A tyrosine stands on a loop of the target, with an arginine beside it and several histidines nearby. Its broad ring offers a binder a surface to pack against, amid neighbours that offer charges and hydrogen bonds. The target is a Uma2 family endonuclease (restriction endonuclease fold) from Verrucomicrobiota, possibly a single domain of it, and the binder is a 90-residue helical miniprotein.

Target sequence: MSEAYEEVIQGEMVSRRPPPLAHETLVNRLHALVATALGPNAALQLLPPRASLQLADDCVLRPDLTVVRTAPELAGSARLYLVAEVLLPGDHHLDTFVKKQLWSDLRLPRLWMVDPRYLNVEVYGLGEYGFTLEDILAHHHPLTDPELPGLGCSMDELFARL

Starting binder: SSEKITPEEERKMEELLAKALELMQRGIPLTKEEFLELYEMAKEAGLGEEAKEIFEELLEEAEEEGEFSAGETFKAILYIVSNRWERAKQ

Structure prediction before any mutation:
């Protein structure tokens, strides 16, 4: 298992339990897939897993996967393009609800909620009034993204041998 | 359950998914009655064996958390139905 980590939400520290091996395996797979799909694309940058993001004076988040835009005129949360969160056992519905609303309020363009319990990925895009659930990927459905044209791993492949 | 899905079972699985989605779209927790009705609908769709352990786990979680998550229940139902569909293809 990995180490526990902390996030700051509305000025309050939230402790995150140590991620189990299956969780870290999925995070590493997602990073490898996104890195490969990015290739030499200089417009986007994949950050390390759980990179600390200072998003406001009272908000520090550490998502499992973060892709940012490299354009020099962008700053803070405006740089964010994609976040993926791999759900941890025991914190599914309340944590998921709060974090989705937070990412939506920050105007994150793309969110993947990766669920190892039910072997799916929820794909959210940002609309005028917040996140729109665009798809729930399962089984043979491929993981795709408009800015990552080389991506195409199926859910069967993503969740294999956990 | 059998590998083949009857037309009646298929229709009931579609009704189950539609109901679970409708309840999720309200944006509020399920009542216990609504949760148990979804479980009954799963059994009527021929998914009783597949659904039993999952619904028992969701019930235990709801008792610990003090509410029945409509979103988690929808995801569980989608997982159960999707697995059944995949078995029918083999």
């Amino acid at each position: 298992m990995s180490e526990a980590y902390e996030e700051v939400i509305q000025g309050e520290m939230v402790s995150r339990r140590p991620p189990p091996l299956a969780h870290e395996t999925l995070v590493n797979r997602l990073h490898a897939l996104v890195a490969t799909a990015l290739g030499p694309n200089a417009a986007l940058q994949l950050l390390p897993p759980r990179a600390s993001l200072q998003l406001a004076d009272d908000c520090v988040l550490r998502p499992d996967l973060t892709v940012v835009r490299t354009a020099p005129e962008l700053a803070g949360s405006a740089r964010l393009y994609l976040v993926a969160e791999v759900l941890l056992p025991g914190d599914h519905h309340l944590d998921t609800f709060v974090k989705k609303q937070l990412w939506s309020d920050l105007r994150l363009p793309r969110l993947w909620m990766v669920d190892p319990r039910y072997l799916n990925v929820e794909v959210y895009g940002l609309g005028e009034y917040g996140f729109t659930l665009e798809d729930i990927l399962a089984h043979h459905h491929p993981l795709t993204d408009p800015e990552l044209p080389g991506l195409g791993c199926s859910m069967d492949e993503l969740f294999a041998r956990l | 359950s059998s590998e083949k899905i009857t037309p009646e079972e298929e229709r009931k699985m579609e009704e189950l998914l539609a109901k679970a989605l409708e309840l999720m779209q309200r944006g509020i927790p399920l009542t216990k009655e609504e949760f148990l009705e979804l479980y009954e609908m799963a059994k009527e769709a021929g998914l009783g064996e597949e659904a039993k352990e999952i619904f028992e786990e969701l019930l235990e979680e709801a008792e610990e958390e003090g509410e029945f998550s409509a979103g988690e229940t929808f995801k569980a139902i989608l997982y159960i139905v999707s697995n059944r569909w995949e078995r029918a293809k083999q």

All structures and binding changes described here come from computation, and none from laboratory measurement.

The binder begins by presenting its third and fourth helices and the loop between them. That tyrosine and arginine are the target's Tyr118 and Arg117. Around them lie His93 on a helix, Asp115, Glu122 and Ile136 on strands, and His139 on another loop. Each mutant is made from the best design so far, and all substitutions are in the binder.

## Mutant 1: E86Y

With E86Y, predicted binding falls back from that of the starting design. Glu86, on the binder's fourth helix, rests against the target's His139. Tyrosine can stack with histidine in principle, but this mutant has no reliable modelled pose, so the ring's contacts are unknown. The substitution is dropped.

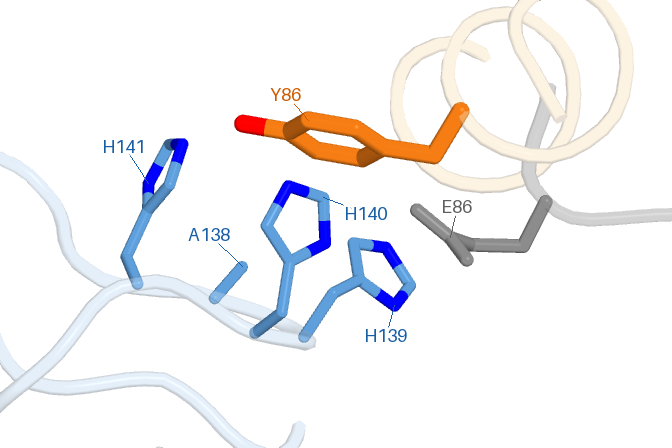
E86Y beside the target's Ala138, His139 and His140, with the old side chain gray, the new one orange and target residues blue. Here and below, any dashes link polar atoms that lie close in one sampled model; the text counts only contacts that most of the models share.

## Mutant 2: E65Q

The affinity predicted for E65Q trails that of the starting design. Glu65, on the third helix, lies against the target's His93 and hydrogen-bonds to it. Glutamine keeps the shape but loses the charge, and the complex can no longer be placed with confidence. Similar shape is apparently not enough, and Glu65 stays.

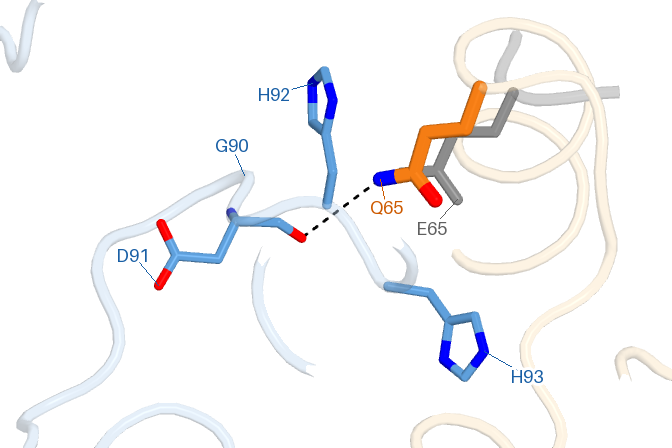
E65Q near the target's Asp91, His92 and His93.

## Mutant 3: E61V

According to the model, E61V probably lowers affinity. Glu61, also on the third helix, forms a salt bridge with the target's Arg117. Valine is short, uncharged and less suited to a helix. The mutant's pose is uncertain, but loss of the charge pair is a plausible cause. Glu61 is retained.

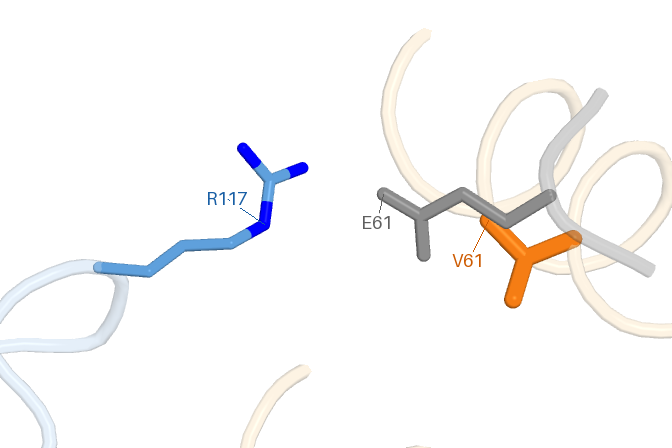
E61V and the target's Arg117.

## Mutant 4: A76I

A76I marks a large predicted regression from the best design so far. Ala76, on the fourth helix, sets its methyl group against the target's Tyr118. No dependable pose emerges with isoleucine, whose branched bulk may prevent the helix from approaching the ring so closely. Alanine remains.

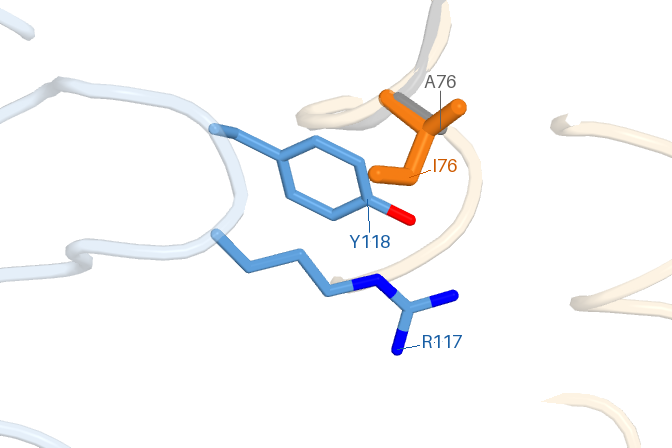
A76I, laid onto the earlier design's pose, beside the target's Arg117 and Tyr118.

## Mutant 5: F74I and K75P

The computed affinity with F74I and K75P falls far short of the best design so far. On the fourth helix, Phe74 touches the target's Ile136, while Lys75 lies along Tyr118 and forms salt bridges with Asp115 and Glu122. Isoleucine removes a ring, and proline removes a charge and tends to break helices. The pose becomes unreliable, and the loss cannot be assigned to either substitution alone. Both are discarded.

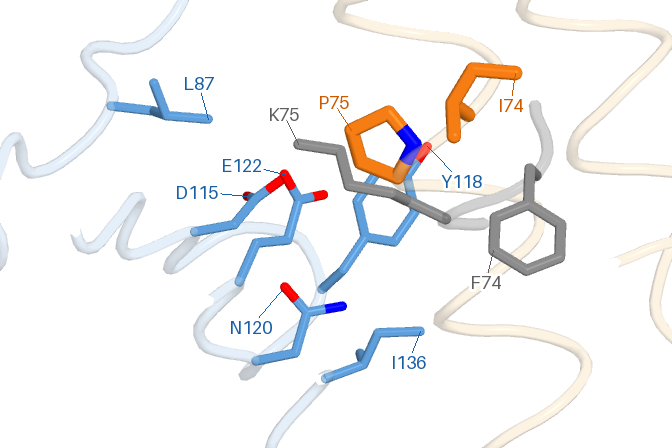
F74I and K75P with the target's Asp115, Tyr118, Glu122 and Ile136.

## Mutant 6: L58Y

In the model, L58Y probably weakens binding a great deal. Leu58, on the third helix, only grazes the target's Arg117 and Tyr118, and the tyrosine mutant finds no convincing placement. So light a contact does not explain the loss, though a rigid ring might crowd the interface or disturb the binder's own packing. Leucine is kept.

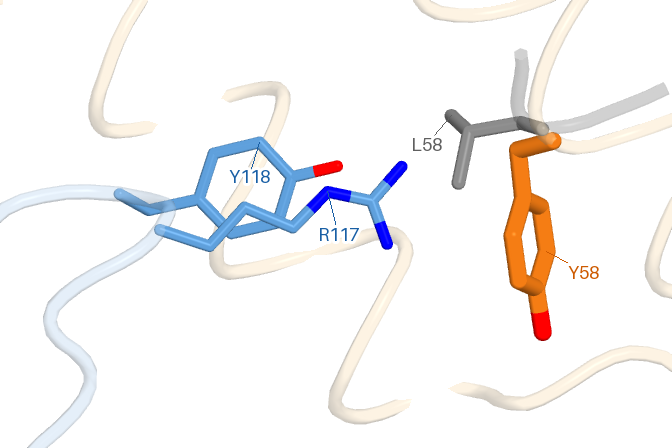
L58Y near the target's Arg117 and Tyr118.

## Mutant 7: K75F

For K75F, the prediction is a steep decline from the best design so far. Phenylalanine might replace the binder lysine's packing against the target's Tyr118, but it cannot pair with Asp115 or Glu122. The resulting pose is too uncertain to read. The likely lesson is that these acidic residues need a positive partner, and Lys75 stays.

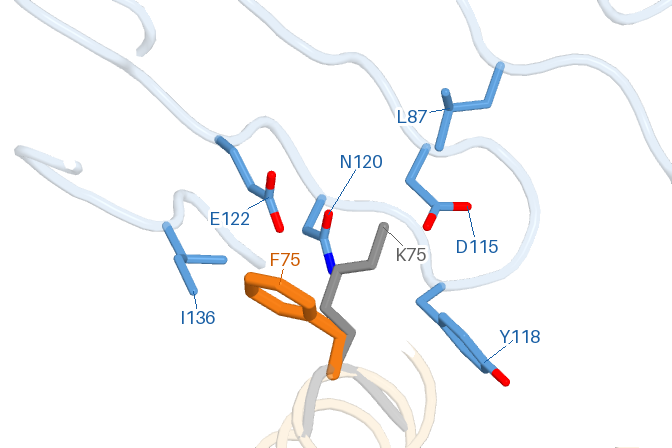
K75F, laid onto the earlier design's pose, among the target's Asp115, Tyr118, Asn120 and Glu122.

## Mutant 8: E72I

The affinity expected from E72I is below that of the best design so far. Glu72, on the fourth helix, touches the target's His93 and sits near the like charge of Asp115. Isoleucine keeps the histidine contact and removes that repulsion, and the binder's Lys75 gains packing against Asp115. These changes look favourable, so the contacts leave the decline unexplained. The substitution is set aside.

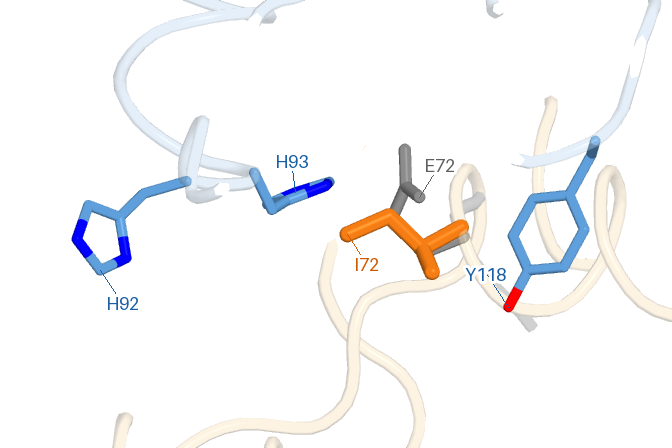
E72I with the target's His92, His93 and Tyr118.

## Mutant 9: E57W

By the model's estimate, E57W probably reduces affinity sharply. Glu57, on the third helix, joins Glu61 in pairing with the target's Arg117. Tryptophan can stack against an arginine, but no trustworthy pose supports that here. Together with E61V, this suggests that Arg117 is better met by carboxylates. Glu57 is retained.

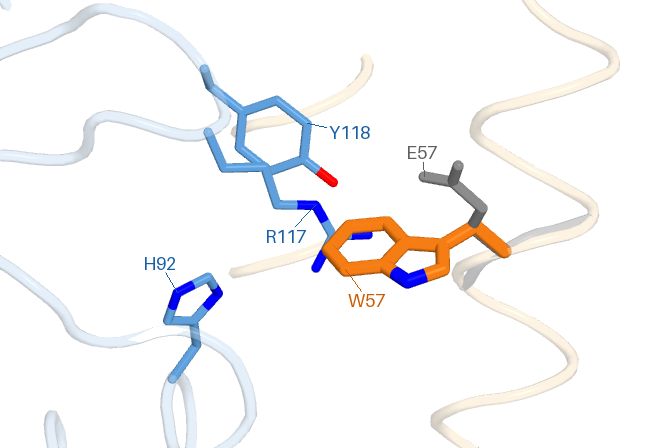
E57W, laid onto the earlier design's pose, near the target's His92, Arg117 and Tyr118.

## Mutant 10: E67L

With E67L, predicted binding is about unchanged from the best design so far. Glu67, in the loop between the third and fourth helices, leans on the target's His93 and hydrogen-bonds to it. Leucine makes no persistent contact with the target, which implies that the original interaction contributes little. With no gain, the substitution is not adopted.

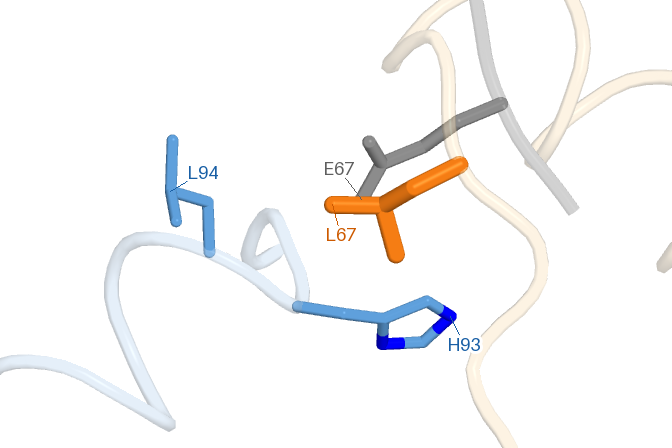
E67L near the target's His93 and Leu94.

## Mutant 11: E65G

The modelled affinity of E65G lags behind the best design so far. Glycine removes the side chain that meets the target's His93 and may loosen the binder's third helix. As with glutamine, the placement is doubtful, so these effects cannot be separated. The starting design still leads.

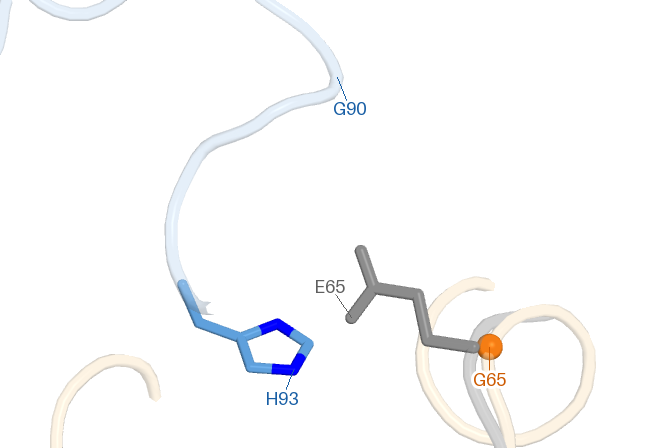
E65G, laid onto the earlier design's pose, near the target's Gly90 and His93.

## Mutant 12: L78F

According to the model, L78F probably raises affinity substantially. Leu78, on the fourth helix, contacts the target's Ile136. Phenylalanine keeps that contact and extends to Ala138, presumably covering this nonpolar patch more fully. Elsewhere, the binder's Glu72 gains a salt bridge with Arg117 and its Ser82 a hydrogen bond to His139, although Lys75 loses its salt bridge with Glu122. This mutant becomes the best design so far.

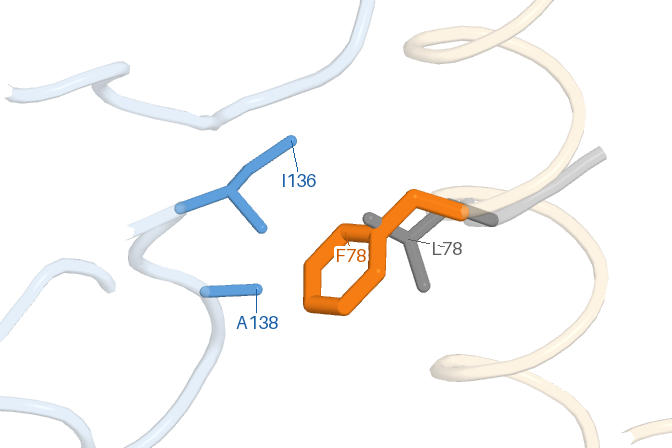
L78F with the target's Ile136 and Ala138.

## Mutant 13: L21G and S82Q

Combining L21G and S82Q brings a large predicted setback from the L78F design. Leu21, on the first helix, just reaches the target's Leu133, while glycine makes no lasting contact and may destabilize the binder. On the fourth helix, Ser82 hydrogen-bonds to His139, whereas the longer glutamine merely brushes Ala138 and His139. The binder's Glu61 and Glu65 also lose hydrogen bonds they make to His93 in the L78F design. Either substitution could be responsible, and neither is kept.

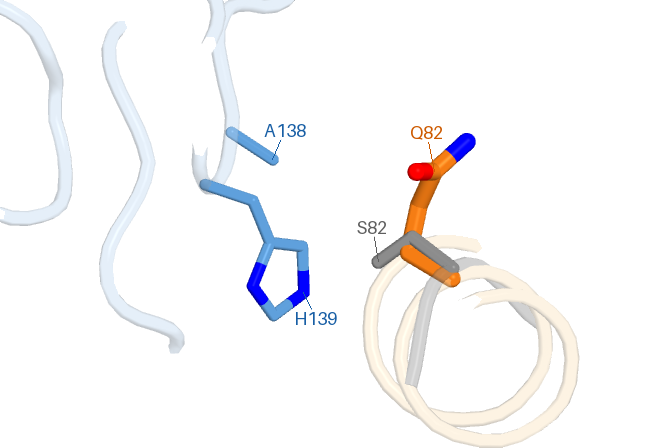
S82Q beside the target's Ala138 and His139.

## Mutant 14: L58F

The affinity calculated for L58F is far below that of the best design so far. The binder's Leu58 skims the target's Arg117 and Tyr118, and phenylalanine skims only Tyr118. Further along the helix, Glu61 and Glu65 lose their hydrogen bonds to His93, and Glu65 leaves His92. Since tyrosine also fares badly, ring bulk here probably unsettles the third helix. Leu58 stays.

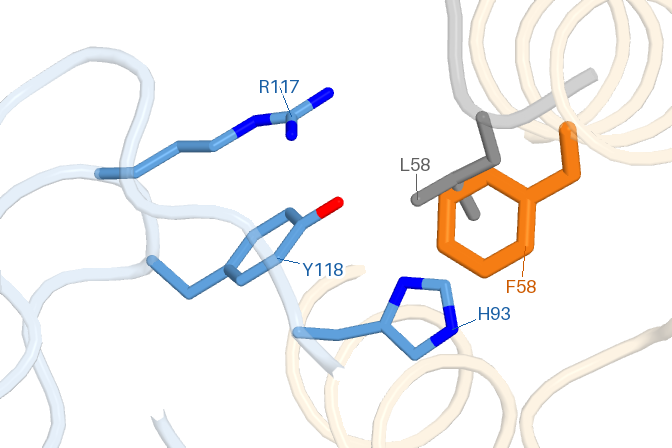
L58F near the target's His93, Arg117 and Tyr118.

## Mutant 15: E65K

In the model, E65K probably strengthens binding. The binder's Glu65 packs against the target's His92 and His93, hydrogen-bonding to the former and to the backbone of the latter. Lysine makes only glancing contact with His92, and the binder's Glu61 and Glu72 also lose interactions with His93.

The gains appear elsewhere. The binder's Lys75 recovers its salt bridge with Glu122, touches Leu87 and forms a backbone hydrogen bond with Asn120, while Glu72 no longer sits close to Asp115. The interface may be settling into a better fit around Lys75. Glutamate is thus dispensable at position 65, although glutamine and glycine, tested before L78F, bring no such benefit. E65K is carried forward.

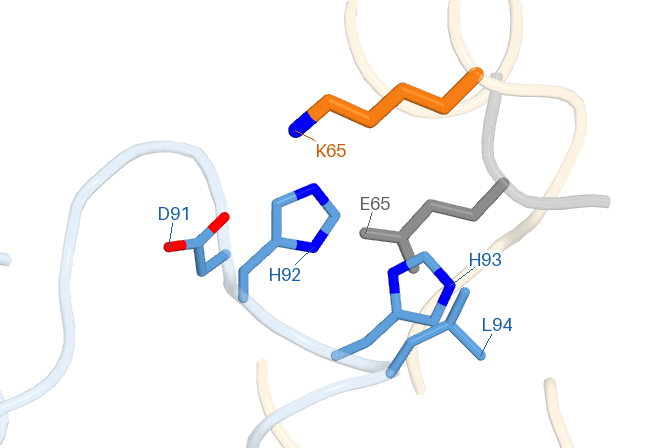
E65K near the target's Asp91, His92 and His93.

## Mutant 16: K65R and K75R

Together, K65R and K75R give a predicted improvement on the best design so far. The binder's Arg65 packs against the target's His92, which lysine scarcely reaches. Arg75 gives up packing on Tyr118 but keeps lysine's other contacts and forms salt bridges with both Asp115 and Glu122, a task suited to its broad guanidinium group. The binder's Glu86 loses a hydrogen bond to His140. Both substitutions are kept, though their separate contributions are unknown.

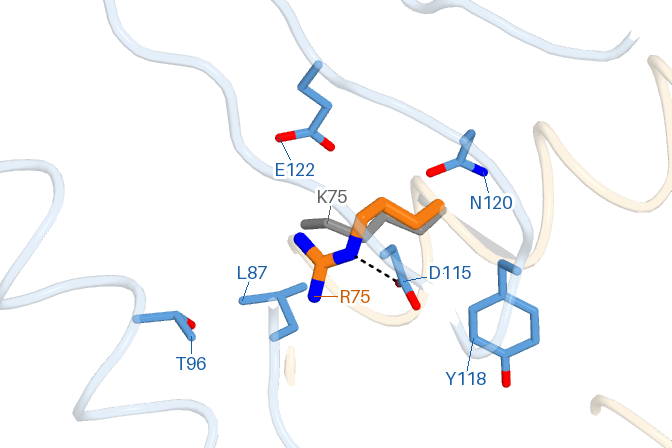
K75R among the target's Leu87, Asp115, Asn120 and Glu122.

## The final design

This last mutant is the best overall. It differs from the start by E65R, K75R and L78F, has a confidently modelled interface, and is predicted to bind far better.

Final binder: SSEKITPEEERKMEELLAKALELMQRGIPLTKEEFLELYEMAKEAGLGEEAKEIFEELLEEAEERGEFSAGETFRAIFYIVSNRWERAKQ

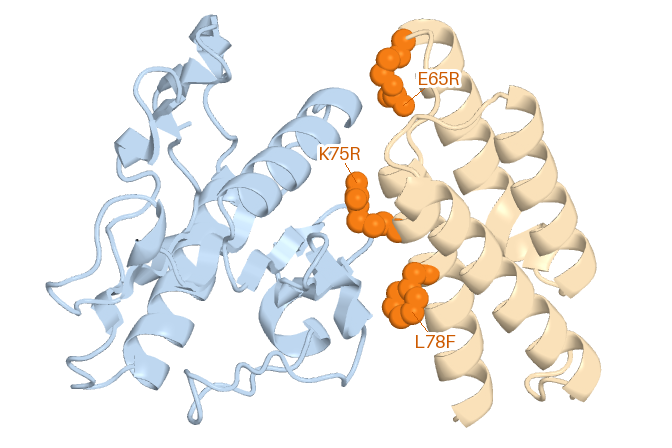
The final complex, with the target pale blue, the binder pale orange and the side chains that differ from the start as orange spheres.

## What the target wants

The predictions favor matched charges: a long, positive side chain at binder position 75 for the target's Asp115 and Glu122, and glutamates at 57, 61 and 72 for Arg117. At position 65, beside His92, they favor lysine or arginine once Phe78 is present.

They also favor nonpolar packing of the appropriate size. The clearest gain comes from phenylalanine at binder position 78, covering the target's Ile136 and Ala138, with Phe74 alongside on Leu133 and Ile136. The target's Tyr118 is met by the binder's small Ala76, together with Ile54 and Tyr79, neither of which is varied here. At the edge, the binder's Asn83 and Glu86 meet His139, while the side chain at 67 appears to matter little.

The predictions argue against aromatic rings at binder positions 57, 58, 75 and 86, branched bulk at 76, nonpolar replacements for Glu61 or Glu72, and glutamine or glycine at 65.